# Editing a nanobody against a TfoX domain protein

The target is a TfoX N-terminal domain-containing protein from an unclassified Rhodococcus: MAYDELLADRVRDILTDQESLREHKMFGGLAFLVRDKMVVCVGTGSRALLVRVDGVREPEYLQREGAHHAVMGRDRSMGEGWITVDADALANDTALEFWVAAALAYNASRAG

The starting nanobody, numbered sequentially along its chain, is: EVQLVESGGGLVQAGGSLRLSCVASGITIKNDFMAWYRQPPGNERDWVATIFRDMTYYADSVKGRFTVSRDNAKNTLYLQMNSLEPEDTATYYCWDMDNYIWGQGTLVTVSS

The two are predicted to dock like this:
Amino acid sequence: MAYDELLADRVRDILTDQESLREHKMFGGLAFLVRDKMVVCVGTGSRALLVRVDGVREPEYLQREGAHHAVMGRDRSMGEGWITVDADALANDTALEFWVAAALAYNASRAG
Amino acid sequence: EVQLVESGGGLVQAGGSLRLSCVASGITIKNDFMAWYRQPPGNERDWVATIFRDMTYYADSVKGRFTVSRDNAKNTLYLQMNSLEPEDTATYYCWDMDNYIWGQGTLVTVSS
């Protein structure tokens, strides 16, 4: 597997009680979807987690340790609401739970 | 009803080329995360390529040989497959992540 399986297990545990949880390999990583929309994607490198969040709150989120605007290739921004989080910043469960909760909050605002 | 319909599959000799189409109806795909997957006979469905806006990603096994693109005027996703090898034999599926819709698939058979 190209993605961090241990991190994926931790994400799965946090999401276990979400309705309509799905997993799909994507980007060489593992995407988690709730109600058919992506919440996070577990990757393969030091940018370990891709998180889909509310773009209005993105400046607040970017103040957190290890958070960056998501980019593709050398410097192609994925746009508002796409954040990557460094693997080192996800070492404790509280940090991981924060990011998953942020993704779920945005996912809930997109419901319906 | 939202539908994705793949076409363009068929039998081709190794070294040949094919272009697959995925026509969307009931939705506009121009800003969606779209992907191609393939399922070789007797195997699991594997990720092939992703397009989001004008950004593209490829699995290592197809990089340099396959090109994903989108024609917004025709509401169609394409997969250009060059330098085909017998290992590329599979049913190819398009997927819209934003709407969580799969196409029915189109069979590609590459003969030596």

Every structure and binding outcome here is computed, and none is measured.

## F52Y and M97D

What happens when the binder takes F52Y in CDR2 and M97D in CDR3? It is predicted to bind worse, with no reliable pose. F52 had rested against target M78, and M97 against target M26 and M38. Adding polarity at these hydrophobic contacts may be costly, though neither edit is tested alone.

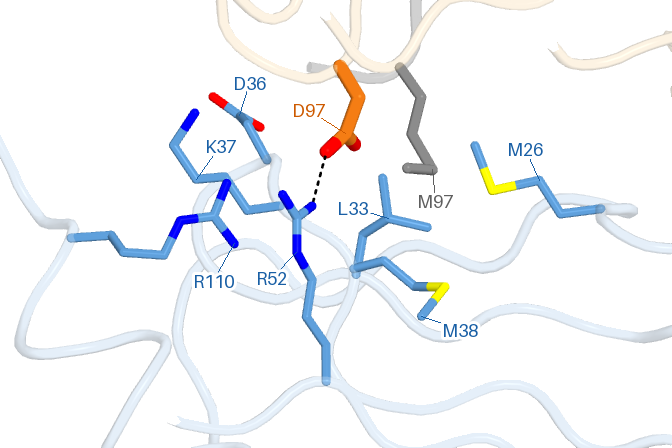
M97D near target M26, M38 and R52, with the old side chain gray, the new one orange and target residues blue. These views use one predicted model apiece and draw its polar contacts as dashes; the text follows the consensus of the predictions, so the two can differ.

## M97E

How does M97E fare alone? The calculation favors it, and it enters the parent sequence. The binder shifts, and position 97 trades methionine contacts for packing on target K37, a hydrogen bond to the M38 backbone and a salt bridge with R52. Glutamate probably suits this spot because it can reach that positive charge. Elsewhere, binder F33 picks up target M38, while binder Y37 loses its hydrogen bond to the target K25 backbone.

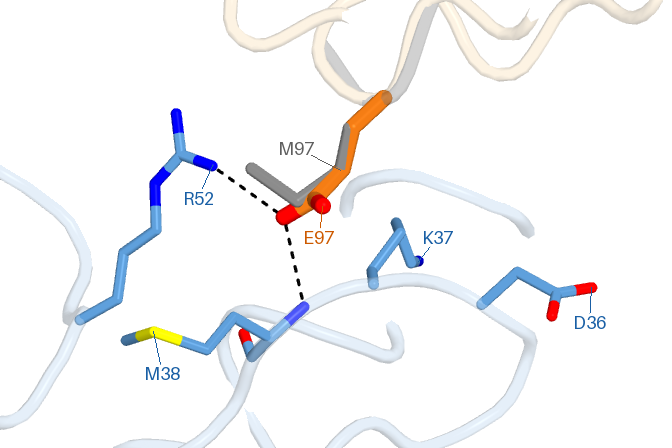
M97E near target K37, M38 and R52, with the old binder laid onto the new pose.

## R53L, M55F and E97Y

What about R53L and M55F in CDR2, together with E97Y? Predicted binding is far worse, and no dependable pose emerges. Binder R53 had only grazed target S77, M78 and G79, while M55 lay against target M72. Tyrosine also removes the charge that paired with target R52, but this step cannot separate the effects.

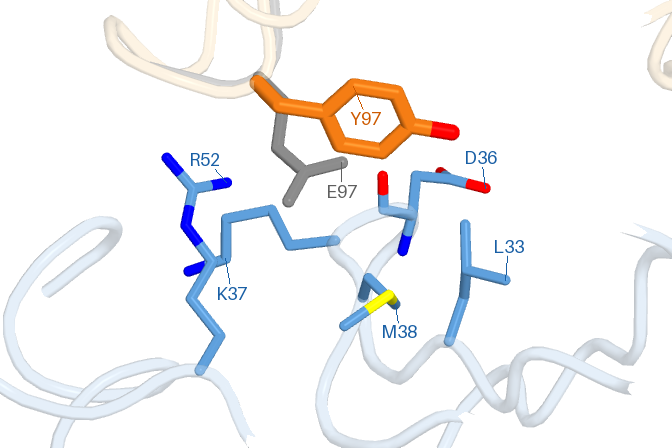
E97Y overlaid on the earlier pose, near target K37, M38 and R52.

## E97Y

And E97Y by itself? It is strongly disfavored by the calculation, again without a clear pose, so this edit could account for the previous result. Neutral methionine was tolerated here, which suggests that the bulky ring is a problem as well as the lost salt bridge to target R52.

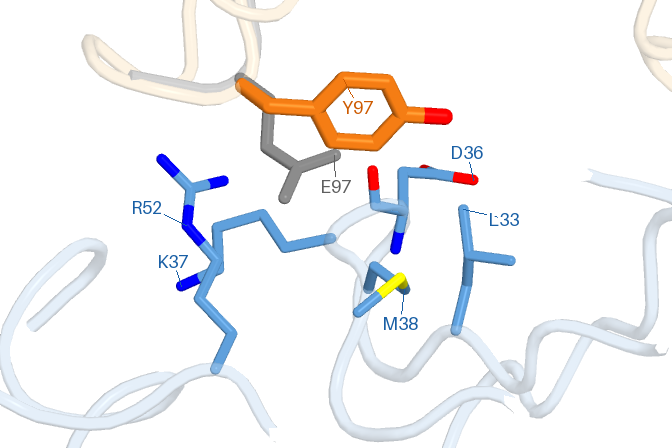
E97Y alone, overlaid on the earlier pose beside target K37, M38 and R52.

## Y57F, E97D and Y100W

What follows from Y57F in CDR2 with E97D and Y100W in CDR3? These conservative edits are predicted to destabilize the complex greatly, leaving its pose uncertain. Binder Y57 had contacted target M26 and F27, and Y100 target K37 and A111. Aspartate may be too short to reproduce the bonds of E97, although either aromatic edit could contribute.

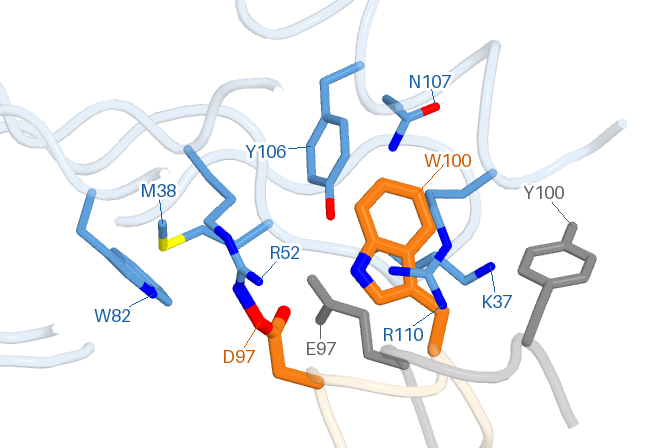
Y100W and E97D among target K37, M38, R52 and R110.

## K30S

Does K30S in CDR1 make a difference? Predicted binding is about the same, and the parent sequence keeps K30. Neither lysine nor serine makes lasting contact with the target, which probably explains the indifference.

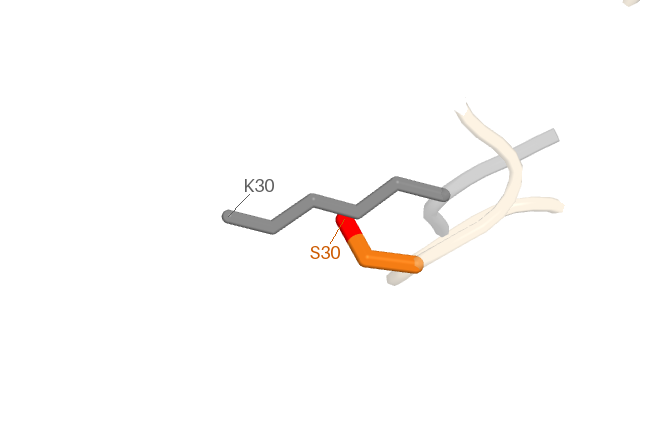
K30S, with no target residue close enough to draw.

## Y57S

How does the binder respond to Y57S in CDR2? It is predicted to bind far worse and has no trustworthy pose. The tyrosine had lain against target M26 and F27, a hydrophobic surface that small, polar serine can hardly cover. In this parent sequence, the pose seems to depend on that packing.

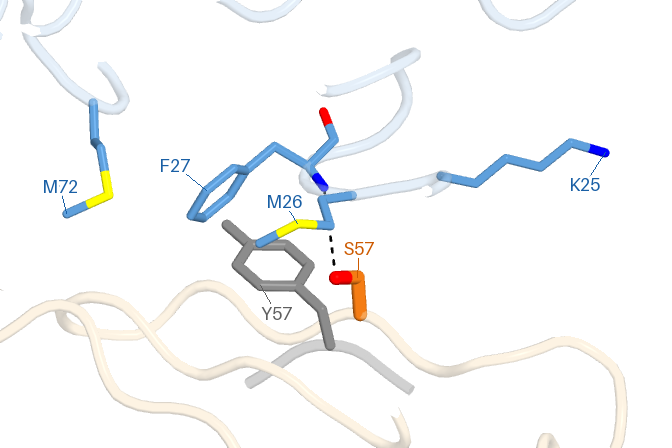
Y57S near target M26, F27 and M72.

## F33L and F52L

What do F33L in CDR1 and F52L in CDR2 do together? They are predicted to stabilize the complex greatly, and both join the parent sequence. Binder F33 had touched target M26, F27, M38 and W82, and its replacement keeps only W82. At binder position 52, leucine retains target M78 and W82 but gives up F27.

The smaller side chains may let the binder settle more comfortably, for the pose shifts. Binder Y37 regains its hydrogen bond to the backbone of target K25, and binder D46 and W47 engage the same lysine by a salt bridge and packing. Among the losses is a salt bridge between binder D54 and target R76.

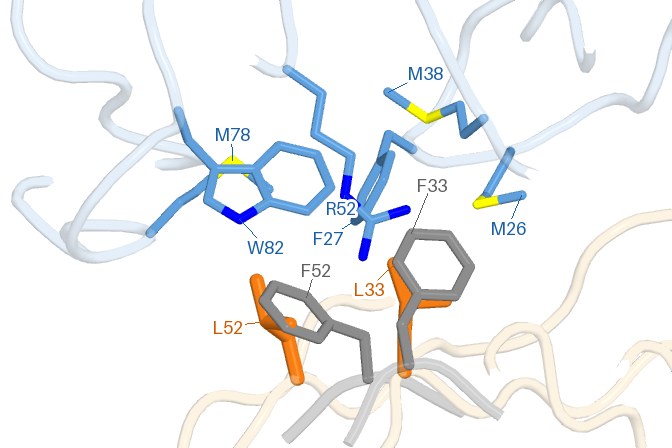
F33L and F52L near target F27, M38, M78 and W82.

## T50W, R53Y and Y58W

What comes of T50W, R53Y and Y58W, all in CDR2? The calculation strongly disfavors them and finds no convincing pose. Binder T50 had sat against target F27, R53 had hydrogen-bonded to the target M78 backbone, and Y58 had no stable contact. Crowding by the new rings is plausible, but no single one can be blamed.

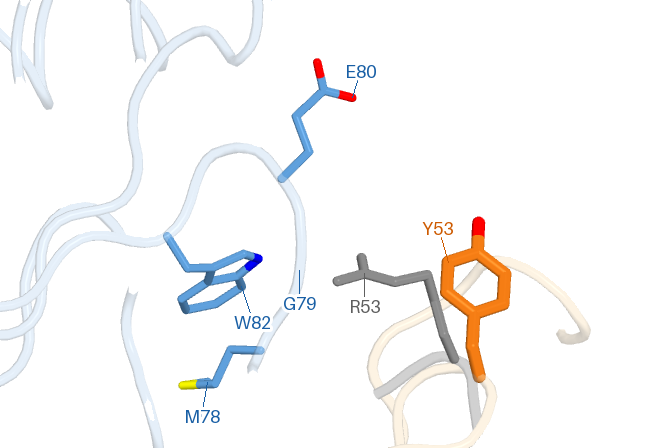
R53Y overlaid on the earlier pose, near target M78, G79 and W82.

## T50M and D98Q

How do T50M in CDR2 and D98Q in CDR3 compare with the parent sequence? The pair is predicted to bind worse. Methionine touches target F27 just as threonine did. Glutamine gains a hydrogen bond to target R110, but the backbone bond from position 98 to target K37 disappears. Losing that bond, or a negative charge near basic residues, may explain the decline, though T50M could share in it.

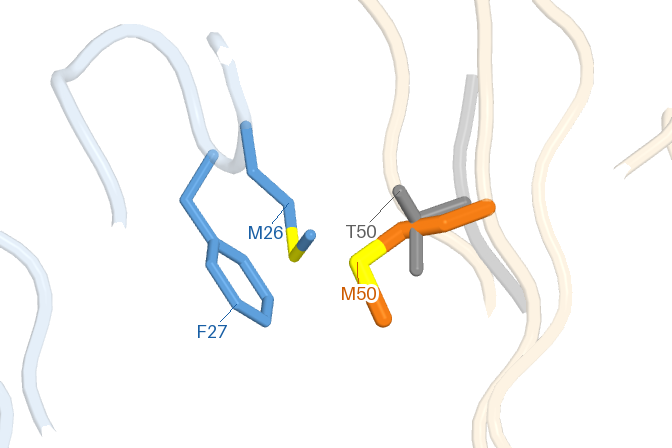
T50M beside target M26 and F27.

## D54E

Does D54E in CDR2 change anything? The predicted complex is about as stable as before, so the parent sequence stays as it is. Neither acid holds a steady contact with the target. Nearby, target M78 merely changes partners, from binder L52 to Y57.

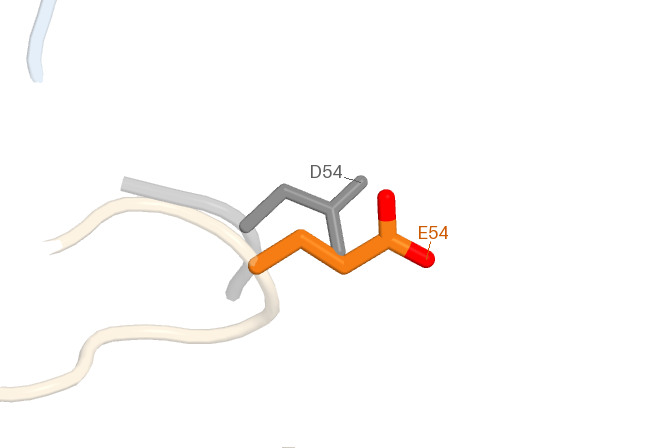
D54E, with no target residue within drawing range.

## L52F, R53Q and Y58N

What if CDR2 takes L52F, R53Q and Y58N? Predicted binding becomes much worse, with no well-defined pose. The edits enlarge the side chain against target M78 and W82, replace the arginine bonded to the M78 backbone, and alter a position with no lasting contact. Their separate effects are unresolved here.

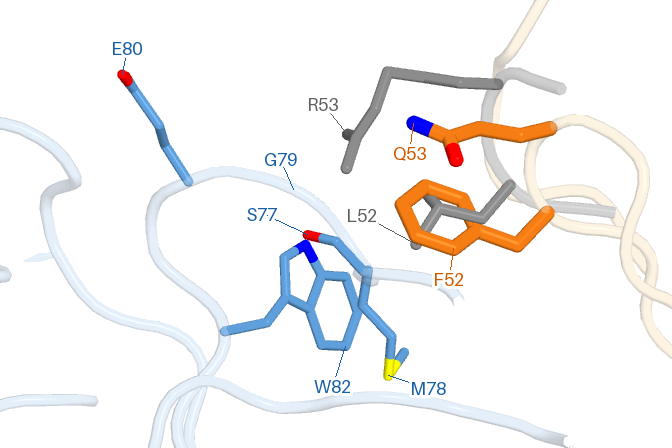
L52F and R53Q near target S77, M78 and W82.

## Y57G and D98T

What is the effect of Y57G in CDR2 with D98T in CDR3? A large destabilization is predicted, and the binder cannot be placed reliably. Glycine removes the side chain that lay on target F27 and M72, while threonine removes the charge from the residue whose backbone bonded to target K37. Either change might matter.

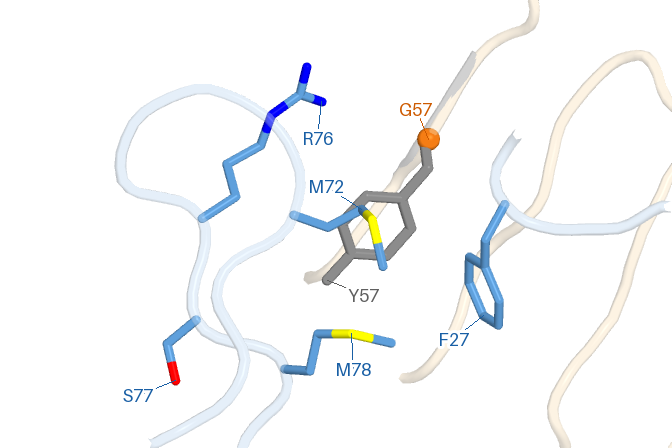
Y57G overlaid on the earlier pose, near target F27 and M72.

## Y57L and W95Y

How does Y57L in CDR2 fare alongside W95Y in CDR3? The combination is heavily disfavored by the calculation and yields no clear pose. Binder Y57 had covered target F27 and M72, and W95 had spanned target H24, M26 and L33. Tyrosine may be too small to replace that broad indole, but its effect is entangled with the leucine's.

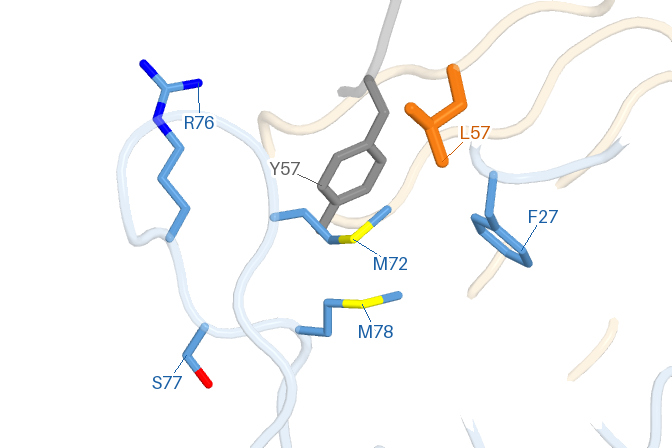
Y57L near target F27, M72 and M78.

## R53K, Y57P and D98P

What results from R53K and Y57P in CDR2 plus D98P in CDR3? The binder is predicted to bind worse. Lysine does not maintain the arginine's hydrogen bond to the target M78 backbone, and P98 only brushes target K37, without the former backbone bond. P57 still meets target F27 and M72, so the missing hydrogen bonds are a plausible cause.

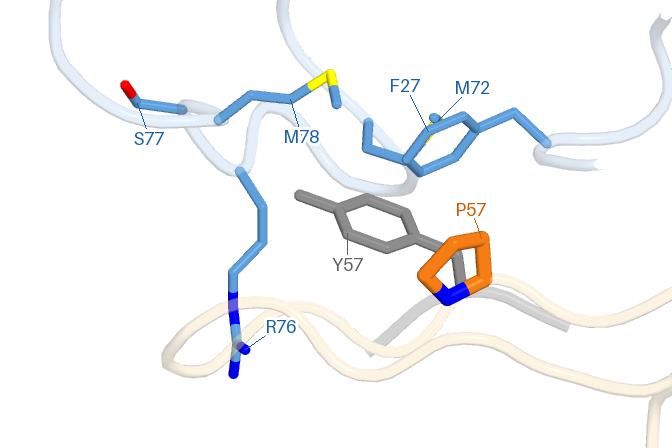
Y57P near target F27, M72 and R76.

## L52W and W95I

What about L52W in CDR2 and W95I in CDR3? Together they are predicted to destabilize the complex severely, and no credible pose remains. Tryptophan may overfill the space by target M78 and W82, while isoleucine may leave a gap over target H24, M26 and L33.

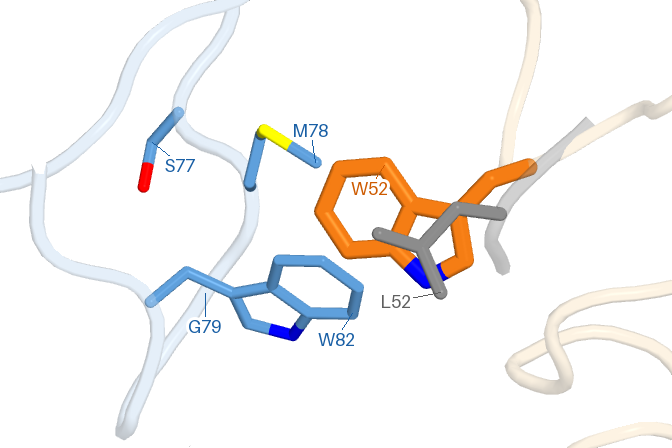
L52W near target M78, G79 and W82.

## L52F

What does L52F do on its own? The calculation disfavors it. Phenylalanine touches the same target residues as leucine, M78 and W82, and binder D54 even recovers its salt bridge with target R76. The contacts therefore do not explain the decline. Leucine may simply fit better, which suggests that F52L contributed to the earlier gain.

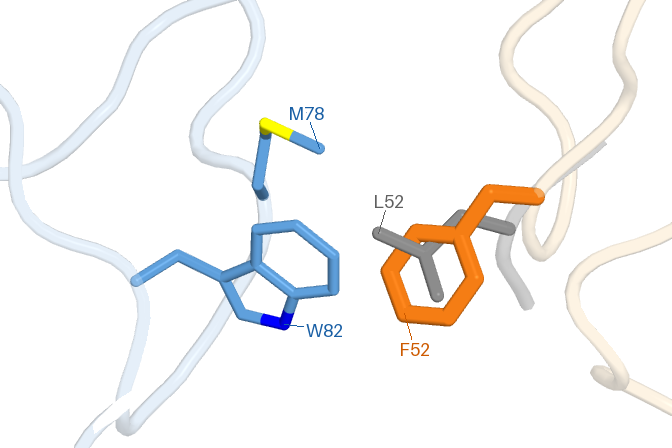
L52F beside target M78 and W82.

## L52F, Y57G and D98L

How does L52F behave with Y57G in CDR2 and D98L in CDR3? Predicted binding is far worse, without a dependable pose. This exceeds the cost of L52F alone, so the other edits probably add to it. Glycine gives up side-chain packing on target F27 and M72, and leucine puts a nonpolar group beside target K37.

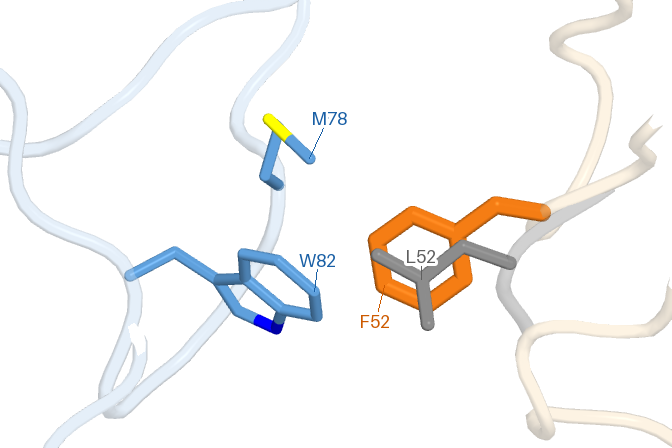
L52F from this combination, near target M78 and W82.

## D54E, Y57S and D98E

What happens with D54E and Y57S in CDR2 and D98E in CDR3? The binder is predicted to bind better, and all three edits enter the parent sequence. E98 keeps the backbone hydrogen bond to target K37 and adds a salt bridge with target R110. E54 only skims target R76, and S57 has just a light touch on target F27 and M72. Binder M55 now packs against F27, while binder L33 leaves target W82.

The longer reach of E98 is a plausible source of the gain, though no variant isolates it. Y57S was strongly disfavored in an earlier parent sequence, so its effect appears to depend on the surrounding residues and pose.

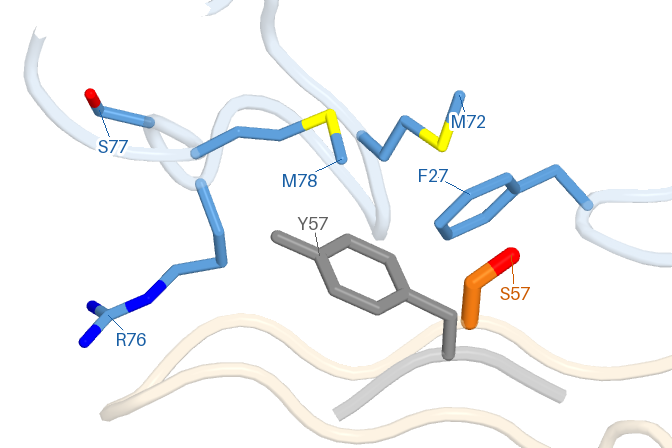
Y57S near target F27, M72 and M78.

## What the target wants from a binder

The best design carries F33L, F52L, D54E, Y57S, M97E and D98E, and is predicted to bind far better than the start, with a confidently modelled interface.

Its sequence is: EVQLVESGGGLVQAGGSLRLSCVASGITIKNDLMAWYRQPPGNERDWVATILREMTSYADSVKGRFTVSRDNAKNTLYLQMNSLEPEDTATYYCWDEENYIWGQGTLVTVSS

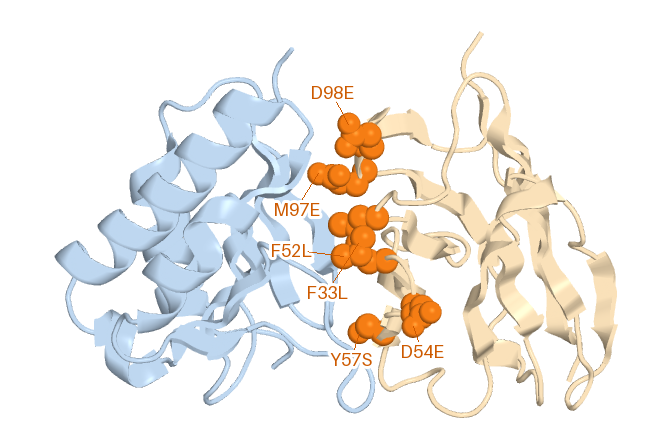
The whole final complex, with the target pale blue, the binder pale orange and side chains that differ from the start as orange spheres.

The predictions favor glutamates at binder positions 97 and 98, facing the target's basic patch. E97 pairs with target R52 and R110 and bonds to the M38 backbone, while E98 engages target R110 and K37. Tyrosine at 97 is best avoided. Aspartate at 97 and uncharged residues at 98 are also disfavored, though only tested in combinations.

On the target's hydrophobic surface, the predictions favor moderately sized, nonpolar side chains from CDR2. Binder L52 meets target M78 and W82, where aromatic replacements fare worse, and binder M55 covers target F27, M72, R76 and M78. Serine at binder position 57 is tolerated in the final setting but cannot be assumed to transfer.

The favored designs also retain the binder's aromatics along the target's R22 to G28 stretch. Binder Y37 bonds to the target K25 backbone, W47 lies along target K25 to G28 with binder T50 beside F27, and W102 meets target H24. Binder W95 covers target H24, M26 and L33, and binder Y100 hydrogen-bonds to target R22 and H24. Both combinations that shrink W95 are strongly disfavored, so the predictions support keeping a large ring there.